# Side-chain replacements in a nanobody against a TfoX domain protein

The starting design was a 120-residue nanobody modelled against a TfoX N-terminal domain-containing protein from Comamonadaceae. Structures and outcomes alike came from computational prediction, without any lab measurement.

Target sequence: MSEASSQFVDFIVDRLSAIPRIARTRFFGGTGLSADATQFAMIMGSTVYFVVDKDTRPKYEELGSKCFAYDTKARRVQVRKYFEVPIEIIEDHEALAALARESVLVAQSLKKKPAGKRA

Starting nanobody: EVQLVESGGGLVQPGGSLTLSCAASGFTVDTHPMAWYRQAPGKKRELVAGVMGIRNIDYMDSVKGRFTISRDNAKNSVYLQMNSLRAEDTAVYYCAALLFRPDKSSEPYWGQGTLVTVSS

Folding the sequences together gives this model.
Amino acid sequence: MSEASSQFVDFIVDRLSAIPRIARTRFFGGTGLSADATQFAMIMGSTVYFVVDKDTRPKYEELGSKCFAYDTKARRVQVRKYFEVPIEIIEDHEALAALARESVLVAQSLKKKPAGKRA
Amino acid sequence: EVQLVESGGGLVQPGGSLTLSCAASGFTVDTHPMAWYRQAPGKKRELVAGVMGIRNIDYMDSVKGRFTISRDNAKNSVYLQMNSLRAEDTAVYYCAALLFRPDKSSEPYWGQGTLVTVSS
Repeated sequence: MSEASSQFVDFIVDRLSAIPRIARTRFFGGTGLSADATQFAMIMGSTVYFVVDKDTRPKYEELGSKCFAYDTKARRVQVRKYFEVPIEIIEDHEALAALARESVLVAQSLKKKPAGKRA
Repeated sequence: EVQLVESGGGLVQPGGSLTLSCAASGFTVDTHPMAWYRQAPGKKRELVAGVMGIRNIDYMDSVKGRFTISRDNAKNSVYLQMNSLRAEDTAVYYCAALLFRPDKSSEPYWGQGTLVTVSS
């Protein structure tokens, strides 16, 4: 991770003060942010992504956010689980806190799916 | 079913080289994030190198310029070329794949690991 990338991660973590004890991990060329051992965000370059599900995704789409995506030889892969947090939200302390808390809850819900109790 | 099988580990002297291989089945290495992690005794597992798509390649700082991750899509395999090996590179190396699933946690799939020992 470059020093510039590390500085951006520091900036974002400082802005996410509503989430206690954020842990950082390397995540396939980016940085994953976790709360209580559950990743709720990732930072790729200078873009922050939060976790969404079918219920919260429309809010992001209405803000004009796009999902994380990358190109492969065969096709462009879209990761609809992770949506961009617009700069306007990052600059709005209360809006950012609300989305971050929501992202943590969604991420926790996806990890605790009842299907894990049977097979 | 998803499987990752590592090979190529062994005993090597400092300054030496090894090539690790990871044969994947149940998915294609071109379309999913692939990485090498390592775990030394008493330490947490750490990312060594990762690749995602055609342009996103990353390395931990201590291996930059010495290690190279690559893929062979025809063999559905991922490689880690390790040059200028140091004692601190001694670890079990794991191949990992991240399969994004819309309604589930995106936890990596792991291979069994291959041991690399760098010793005089």

Numbering is sequential along each chain, and residues belong to the binder unless marked as the target's.

The nanobody sat on a largely aromatic surface. Pro33 and Ala35 of CDR1 rested against target Phe28, Met52 of CDR2 against target Phe68 and Tyr70, and Leu98 and Phe100 of CDR3 against target Phe27. Among the polar contacts, Asp58 formed a salt bridge with target Arg26, and Ser106 hydrogen-bonded to target Lys81.

Each candidate was built on, and compared with, the best design so far, called the reference.

## Ser105Thr

With Ser105Thr, the predicted hold on the target was unchanged. In CDR3, serine had only grazed the target, whereas threonine, with its extra methyl group, lay against target Ala107 and Lys111. Contacts elsewhere were both gained and lost, and the start remained the reference.

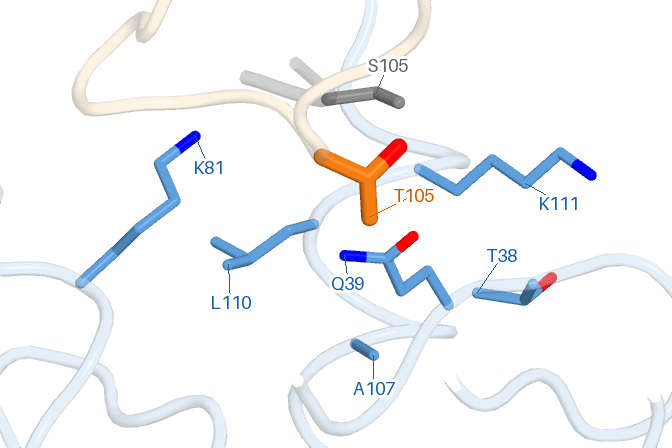
Ser105Thr, with the old side chain gray, the new one orange, and target residues including Ala107 and Lys111 blue. Here and below, any dashes link polar atoms that lie close in one sampled model; the text follows the consensus of the predictions, so the two can differ.

## Ser105Asn

Ser105Asn left predicted affinity unaltered. Asparagine reached target Leu110 and Lys111, while Phe100 lost contact with target Phe27. More side-chain contact with this helix apparently offered little, and serine stayed.

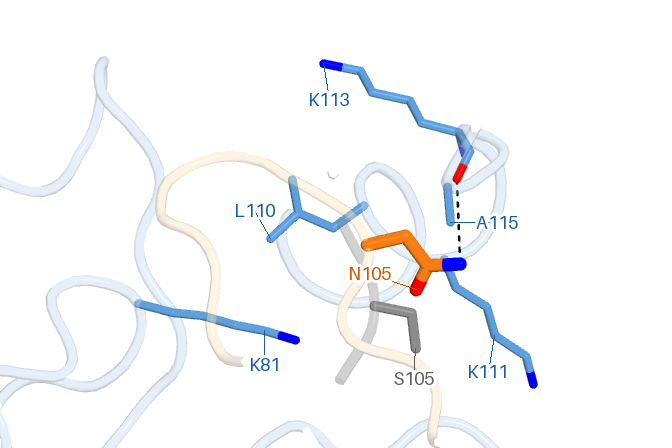
Ser105Asn near target Leu110 and Lys111.

## Ser106Val

After Ser106Val, the binder was expected to hold on about as tightly as the reference. This CDR3 position traded its hydrogen bond to target Lys81 for nonpolar contact with target Tyr82. New hydrogen bonds from Tyr37 and the Arg101 backbone may have helped compensate. Valine was not kept.

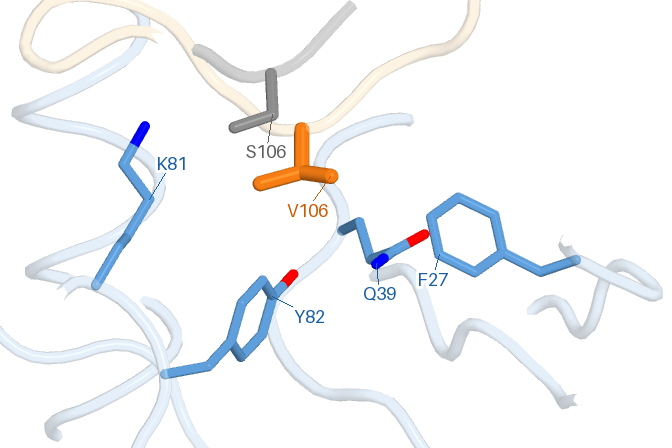
Ser106Val beside target Lys81 and Tyr82.

## Ser106Asp

The modelled complex bearing Ser106Asp was likely tighter than the reference. Aspartate turned the hydrogen bond with target Lys81 into a salt bridge, and it both touched and hydrogen-bonded to target Tyr82. The Arg101 backbone also bonded to target Lys81, but that had happened with valine too, so the carboxylate was the likelier cause. This candidate became the reference.

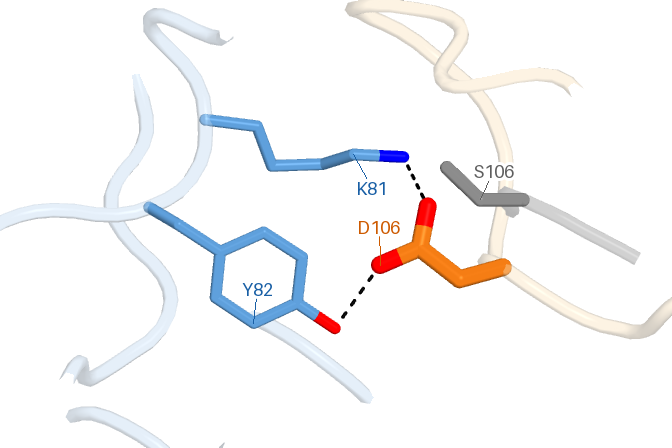
Ser106Asp beside target Lys81 and Tyr82.

## Arg101Pro

Arg101Pro was, by prediction, a probable wash. Both residues hydrogen-bonded to target Lys81 through the CDR3 backbone, which suggested that arginine's charged side chain was dispensable. The reference stood.

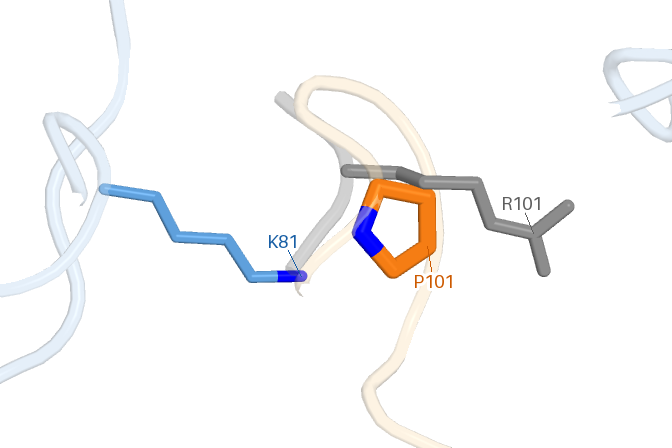
Arg101Pro with target Lys81.

## Pro102Gly and Asp106Ser

By the model's reckoning, Pro102Gly with Asp106Ser made a weaker binder. In CDR3, glycine gave up proline's contact with target Arg118, while serine lacked aspartate's bonds to target Lys81 and Tyr82. Losing the carboxylate plausibly hurt, but a more flexible loop could also have contributed. Neither replacement was kept.

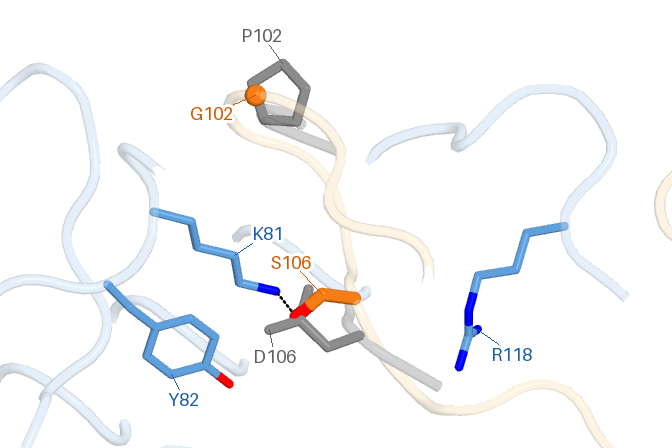
Pro102Gly and Asp106Ser with target Lys81, Tyr82 and Arg118.

## Leu99Phe and Ser105Gly

With Leu99Phe and Ser105Gly, the computed hold on the target was stronger. CDR3 position 99 had no steady target contact before or after. At 105, serine's contact with target Lys111 gave way to a hydrogen bond between the glycine backbone and that of target Leu110, perhaps because glycine allowed a closer approach. Tyr37 also met target Phe28. The credit could not be divided, and both replacements entered the reference.

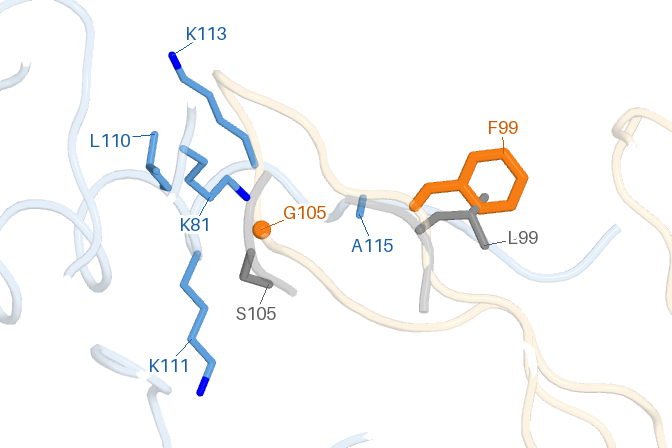
Leu99Phe and Ser105Gly with target Lys81, Leu110 and Lys111.

## Ala35Gly

Ala35Gly compromised predicted affinity. Alanine's methyl group had rested against target Phe28, which glycine scarcely reached. Even this small piece of nonpolar contact in CDR1 seemed to matter, and alanine stayed.

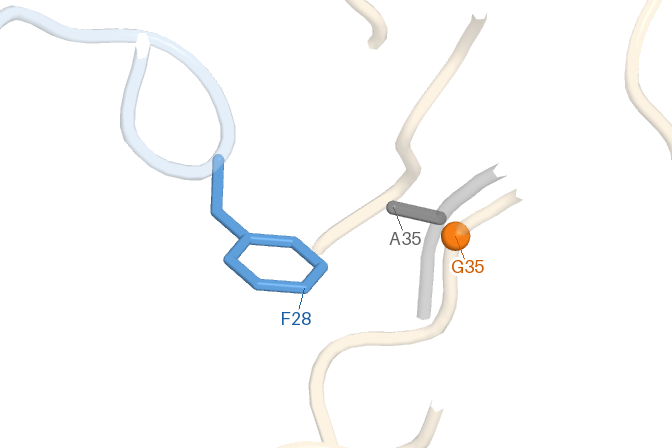
Ala35Gly beside target Phe28.

## Gly105Asn

After Gly105Asn, the binder was expected to hold on more loosely. Asparagine touched target Lys111 and hydrogen-bonded to its backbone, but the backbone bond to target Leu110 disappeared. Since asparagine had earlier matched serine, this suggested that glycine had contributed to the paired gain. Glycine was retained.

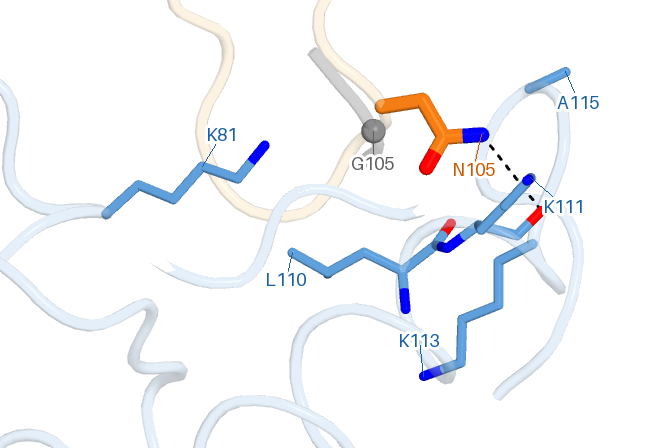
Gly105Asn near target Leu110 and Lys111.

## Phe100Arg and Arg101Phe

The modelled complex bearing Phe100Arg and Arg101Phe was likely far looser. Phe100 had nestled among target Phe27, Val79 and Tyr82, and the Arg101 backbone had bonded to target Lys81. Neither new residue made steady contact, and the binder shifted. Phe99 moved against target Val79 and Tyr82 without rescuing the swap, which was dropped.

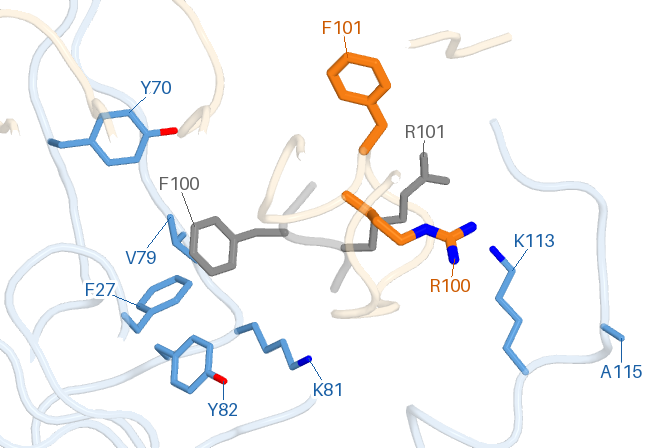
Phe100Arg and Arg101Phe with target Phe27, Val79, Lys81 and Tyr82.

## Tyr109Leu

Tyr109Leu probably made no difference to computed binding. Neither residue at this late CDR3 position engaged the target consistently, and tyrosine stayed.

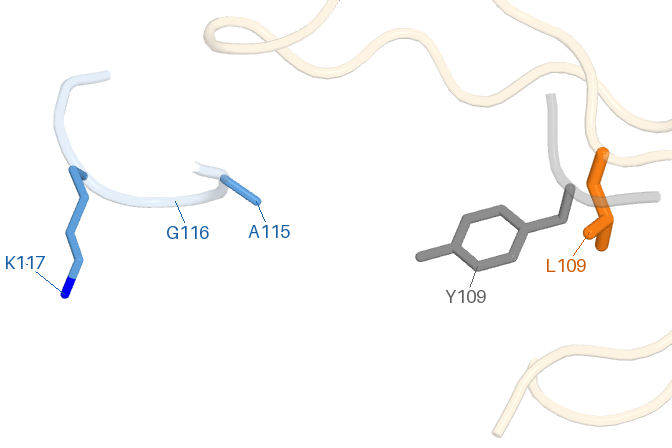
Tyr109Leu with target Ala115, Gly116 and Lys117.

## Tyr59Asn

The model rated Tyr59Asn a weaker binder than the reference. In CDR2, the backbone hydrogen bond from position 59 to target Arg26 vanished, as did the neighbouring Asp58 salt bridge. Tyrosine may have positioned this stretch to meet the arginine. New contacts elsewhere did not compensate, and the reference stood.

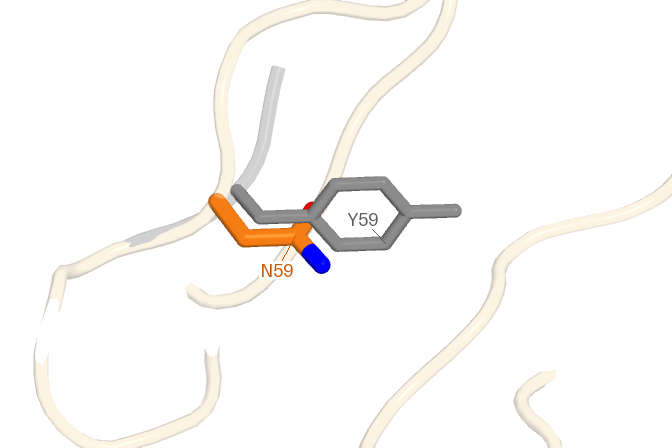
Tyr59Asn, with the old binder laid onto the new pose and no target residue close enough to draw.

## Tyr109Thr

With Tyr109Thr, the predicted hold was unchanged. Like tyrosine and leucine, threonine found no steady partner, so the position appeared tolerant. Added contacts, including Pro108 against target Phe28, brought no evident benefit, and threonine was not kept.

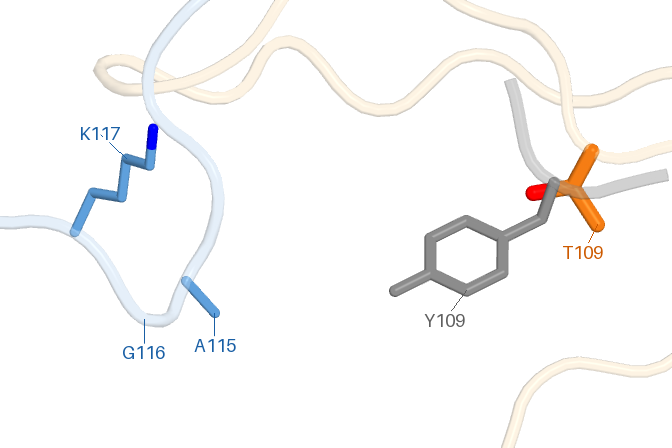
Tyr109Thr with target Ala115, Gly116 and Lys117.

## Phe100Arg

Phe100Arg alone severely compromised predicted affinity. The ring's contacts with target Phe27, Val79 and Tyr82 were lost, and the binder shifted again. This replacement was therefore enough to cause a loss like that of the earlier swap, probably because a charged group suited the hydrophobic patch poorly. Phenylalanine stayed.

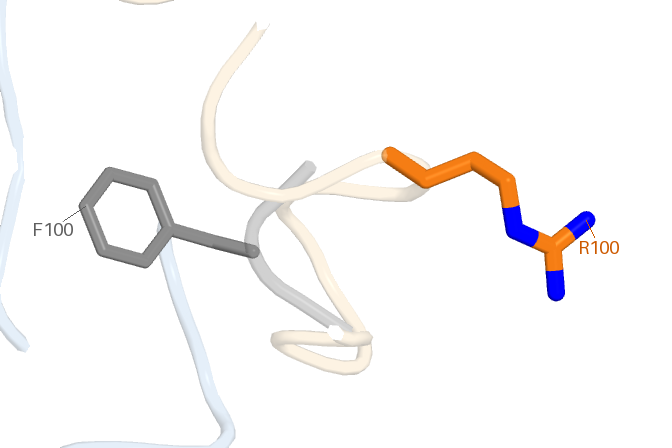
Phe100Arg, with the old binder laid onto the new pose and no target residue near enough to show.

## Met52Asn and Asn56Phe

After Met52Asn and Asn56Phe, the binder was expected to hold on far more loosely. In CDR2, methionine had lain against target Phe68 and Tyr70, which the shorter, polar asparagine only brushed. Position 56 went from glancing contact to resting on target Ser2, Gly29 and Met44. Uncovering the aromatic pair was a plausible cause, but the replacements were not tested separately. Both were dropped.

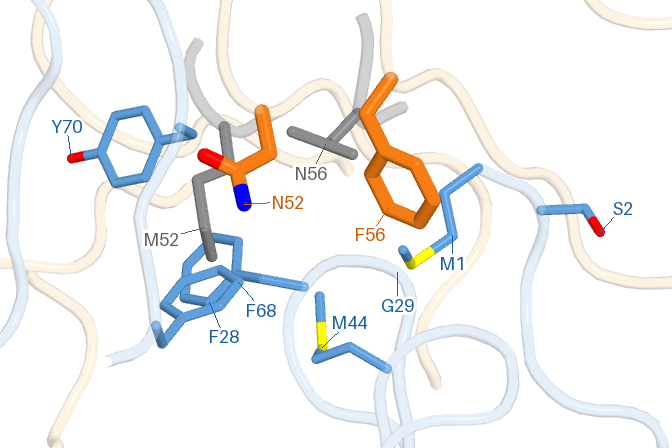
Met52Asn and Asn56Phe with target Gly29, Met44, Phe68 and Tyr70.

## Gly53Met

The modelled complex bearing Gly53Met was likely far looser. This CDR2 glycine had lightly touched target Tyr70, Asp71 and Thr72. The variant could not be placed reliably, so crowding or a distorted loop remained only possible explanations. Glycine was retained.

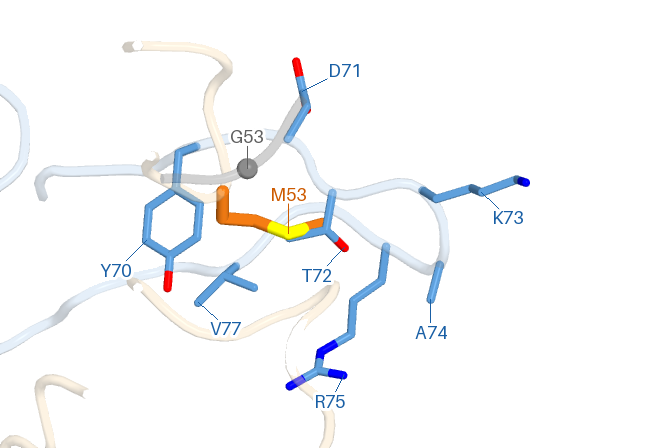
Gly53Met laid onto the earlier design's pose, near target Tyr70, Asp71 and Thr72.

## Asp58Arg

Asp58Arg was a probable impairment to predicted binding. It replaced the CDR2 salt bridge to target Arg26 with two positive charges close together. The new arginine touched target Met1 and hydrogen-bonded to the backbone of target Gly29, apparently too little to offset the reversal. Aspartate stayed.

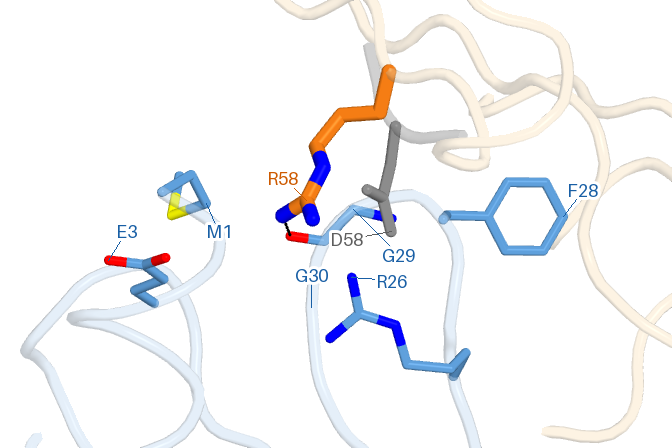
Asp58Arg with target Met1, Arg26 and Gly29.

## Pro108Tyr

By the model's reckoning, Pro108Tyr made a stronger binder. Local contacts did not explain this: proline had skimmed target Phe28, and tyrosine only skimmed target Phe27, Phe28 and Gly116.

Away from this CDR3 position, Asn56 gained a hydrogen bond to the backbone of target Phe28, and framework Asp61 gained a salt bridge with target Arg26. However, Lys64 brought a like charge near that arginine, Tyr37 left target Phe28, and Asp106 lost its bond to target Tyr82. A subtle resettling of the interface may have been responsible. This candidate became the reference.

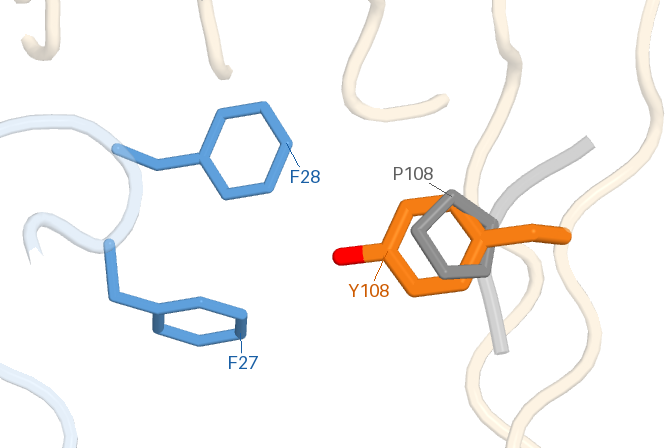
Pro108Tyr near target Phe27 and Phe28.

## Arg55Met

With Arg55Met, the computed hold was unchanged. Neither side chain at this CDR2 position made lasting contact with the target, so the charge seemed unimportant. Arginine stayed.

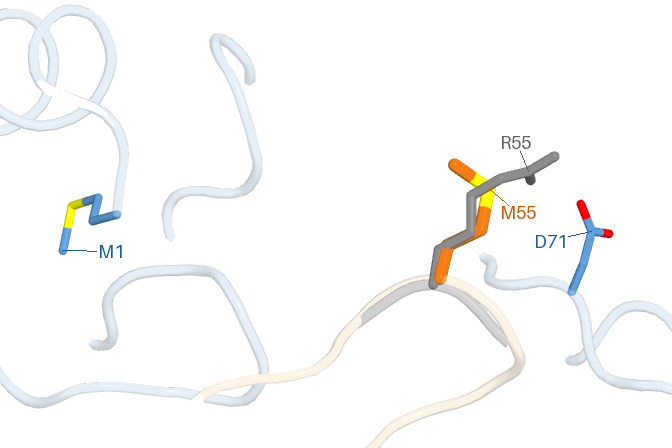
Arg55Met with target Met1 and Asp71.

## The final design

The best design carried Leu99Phe, Ser105Gly, Ser106Asp and Pro108Tyr. Its predicted binding was far better than the start's, and its interface was modelled with confidence.

Final sequence: EVQLVESGGGLVQPGGSLTLSCAASGFTVDTHPMAWYRQAPGKKRELVAGVMGIRNIDYMDSVKGRFTISRDNAKNSVYLQMNSLRAEDTAVYYCAALFFRPDKGDEYYWGQGTLVTVSS

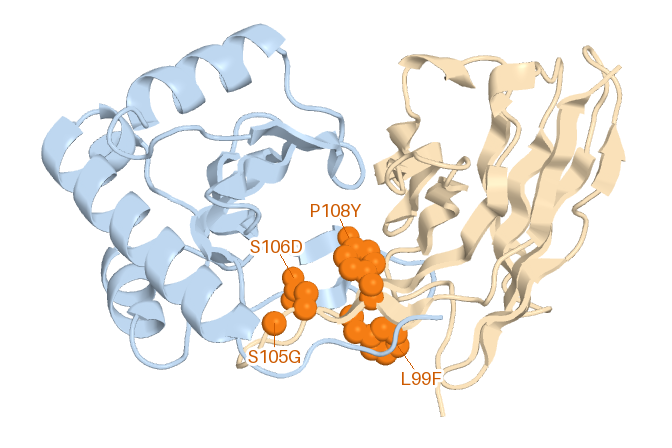
The final complex, with the target pale blue, the binder pale orange, and side chains that differ from the start as orange spheres.

## What this target wants from a binder

The predictions favored nonpolar cover for the target's aromatic surface: phenylalanine at 100 against target Phe27, Val79 and Tyr82, alanine at 35 against target Phe28, and probably methionine at 52 against target Phe68 and Tyr70. They also favored acidic partners for two positive charges, with Asp58 facing target Arg26 and Asp106 facing target Lys81.

Backbone fit appeared to matter too. Glycine was preferred at 53 and at 105, where the backbone met target Leu110, and tyrosine at 59, where it met target Arg26. Tyr108 helped for less clear reasons, Phe99 was never tested alone, and positions 55, 101 and 109 tolerated the single replacements tried.

The changes to avoid, according to the predictions, were positive charge at 100 or 58, bulk at 53, asparagine at 59 or 105, and removal of the methyl group at 35.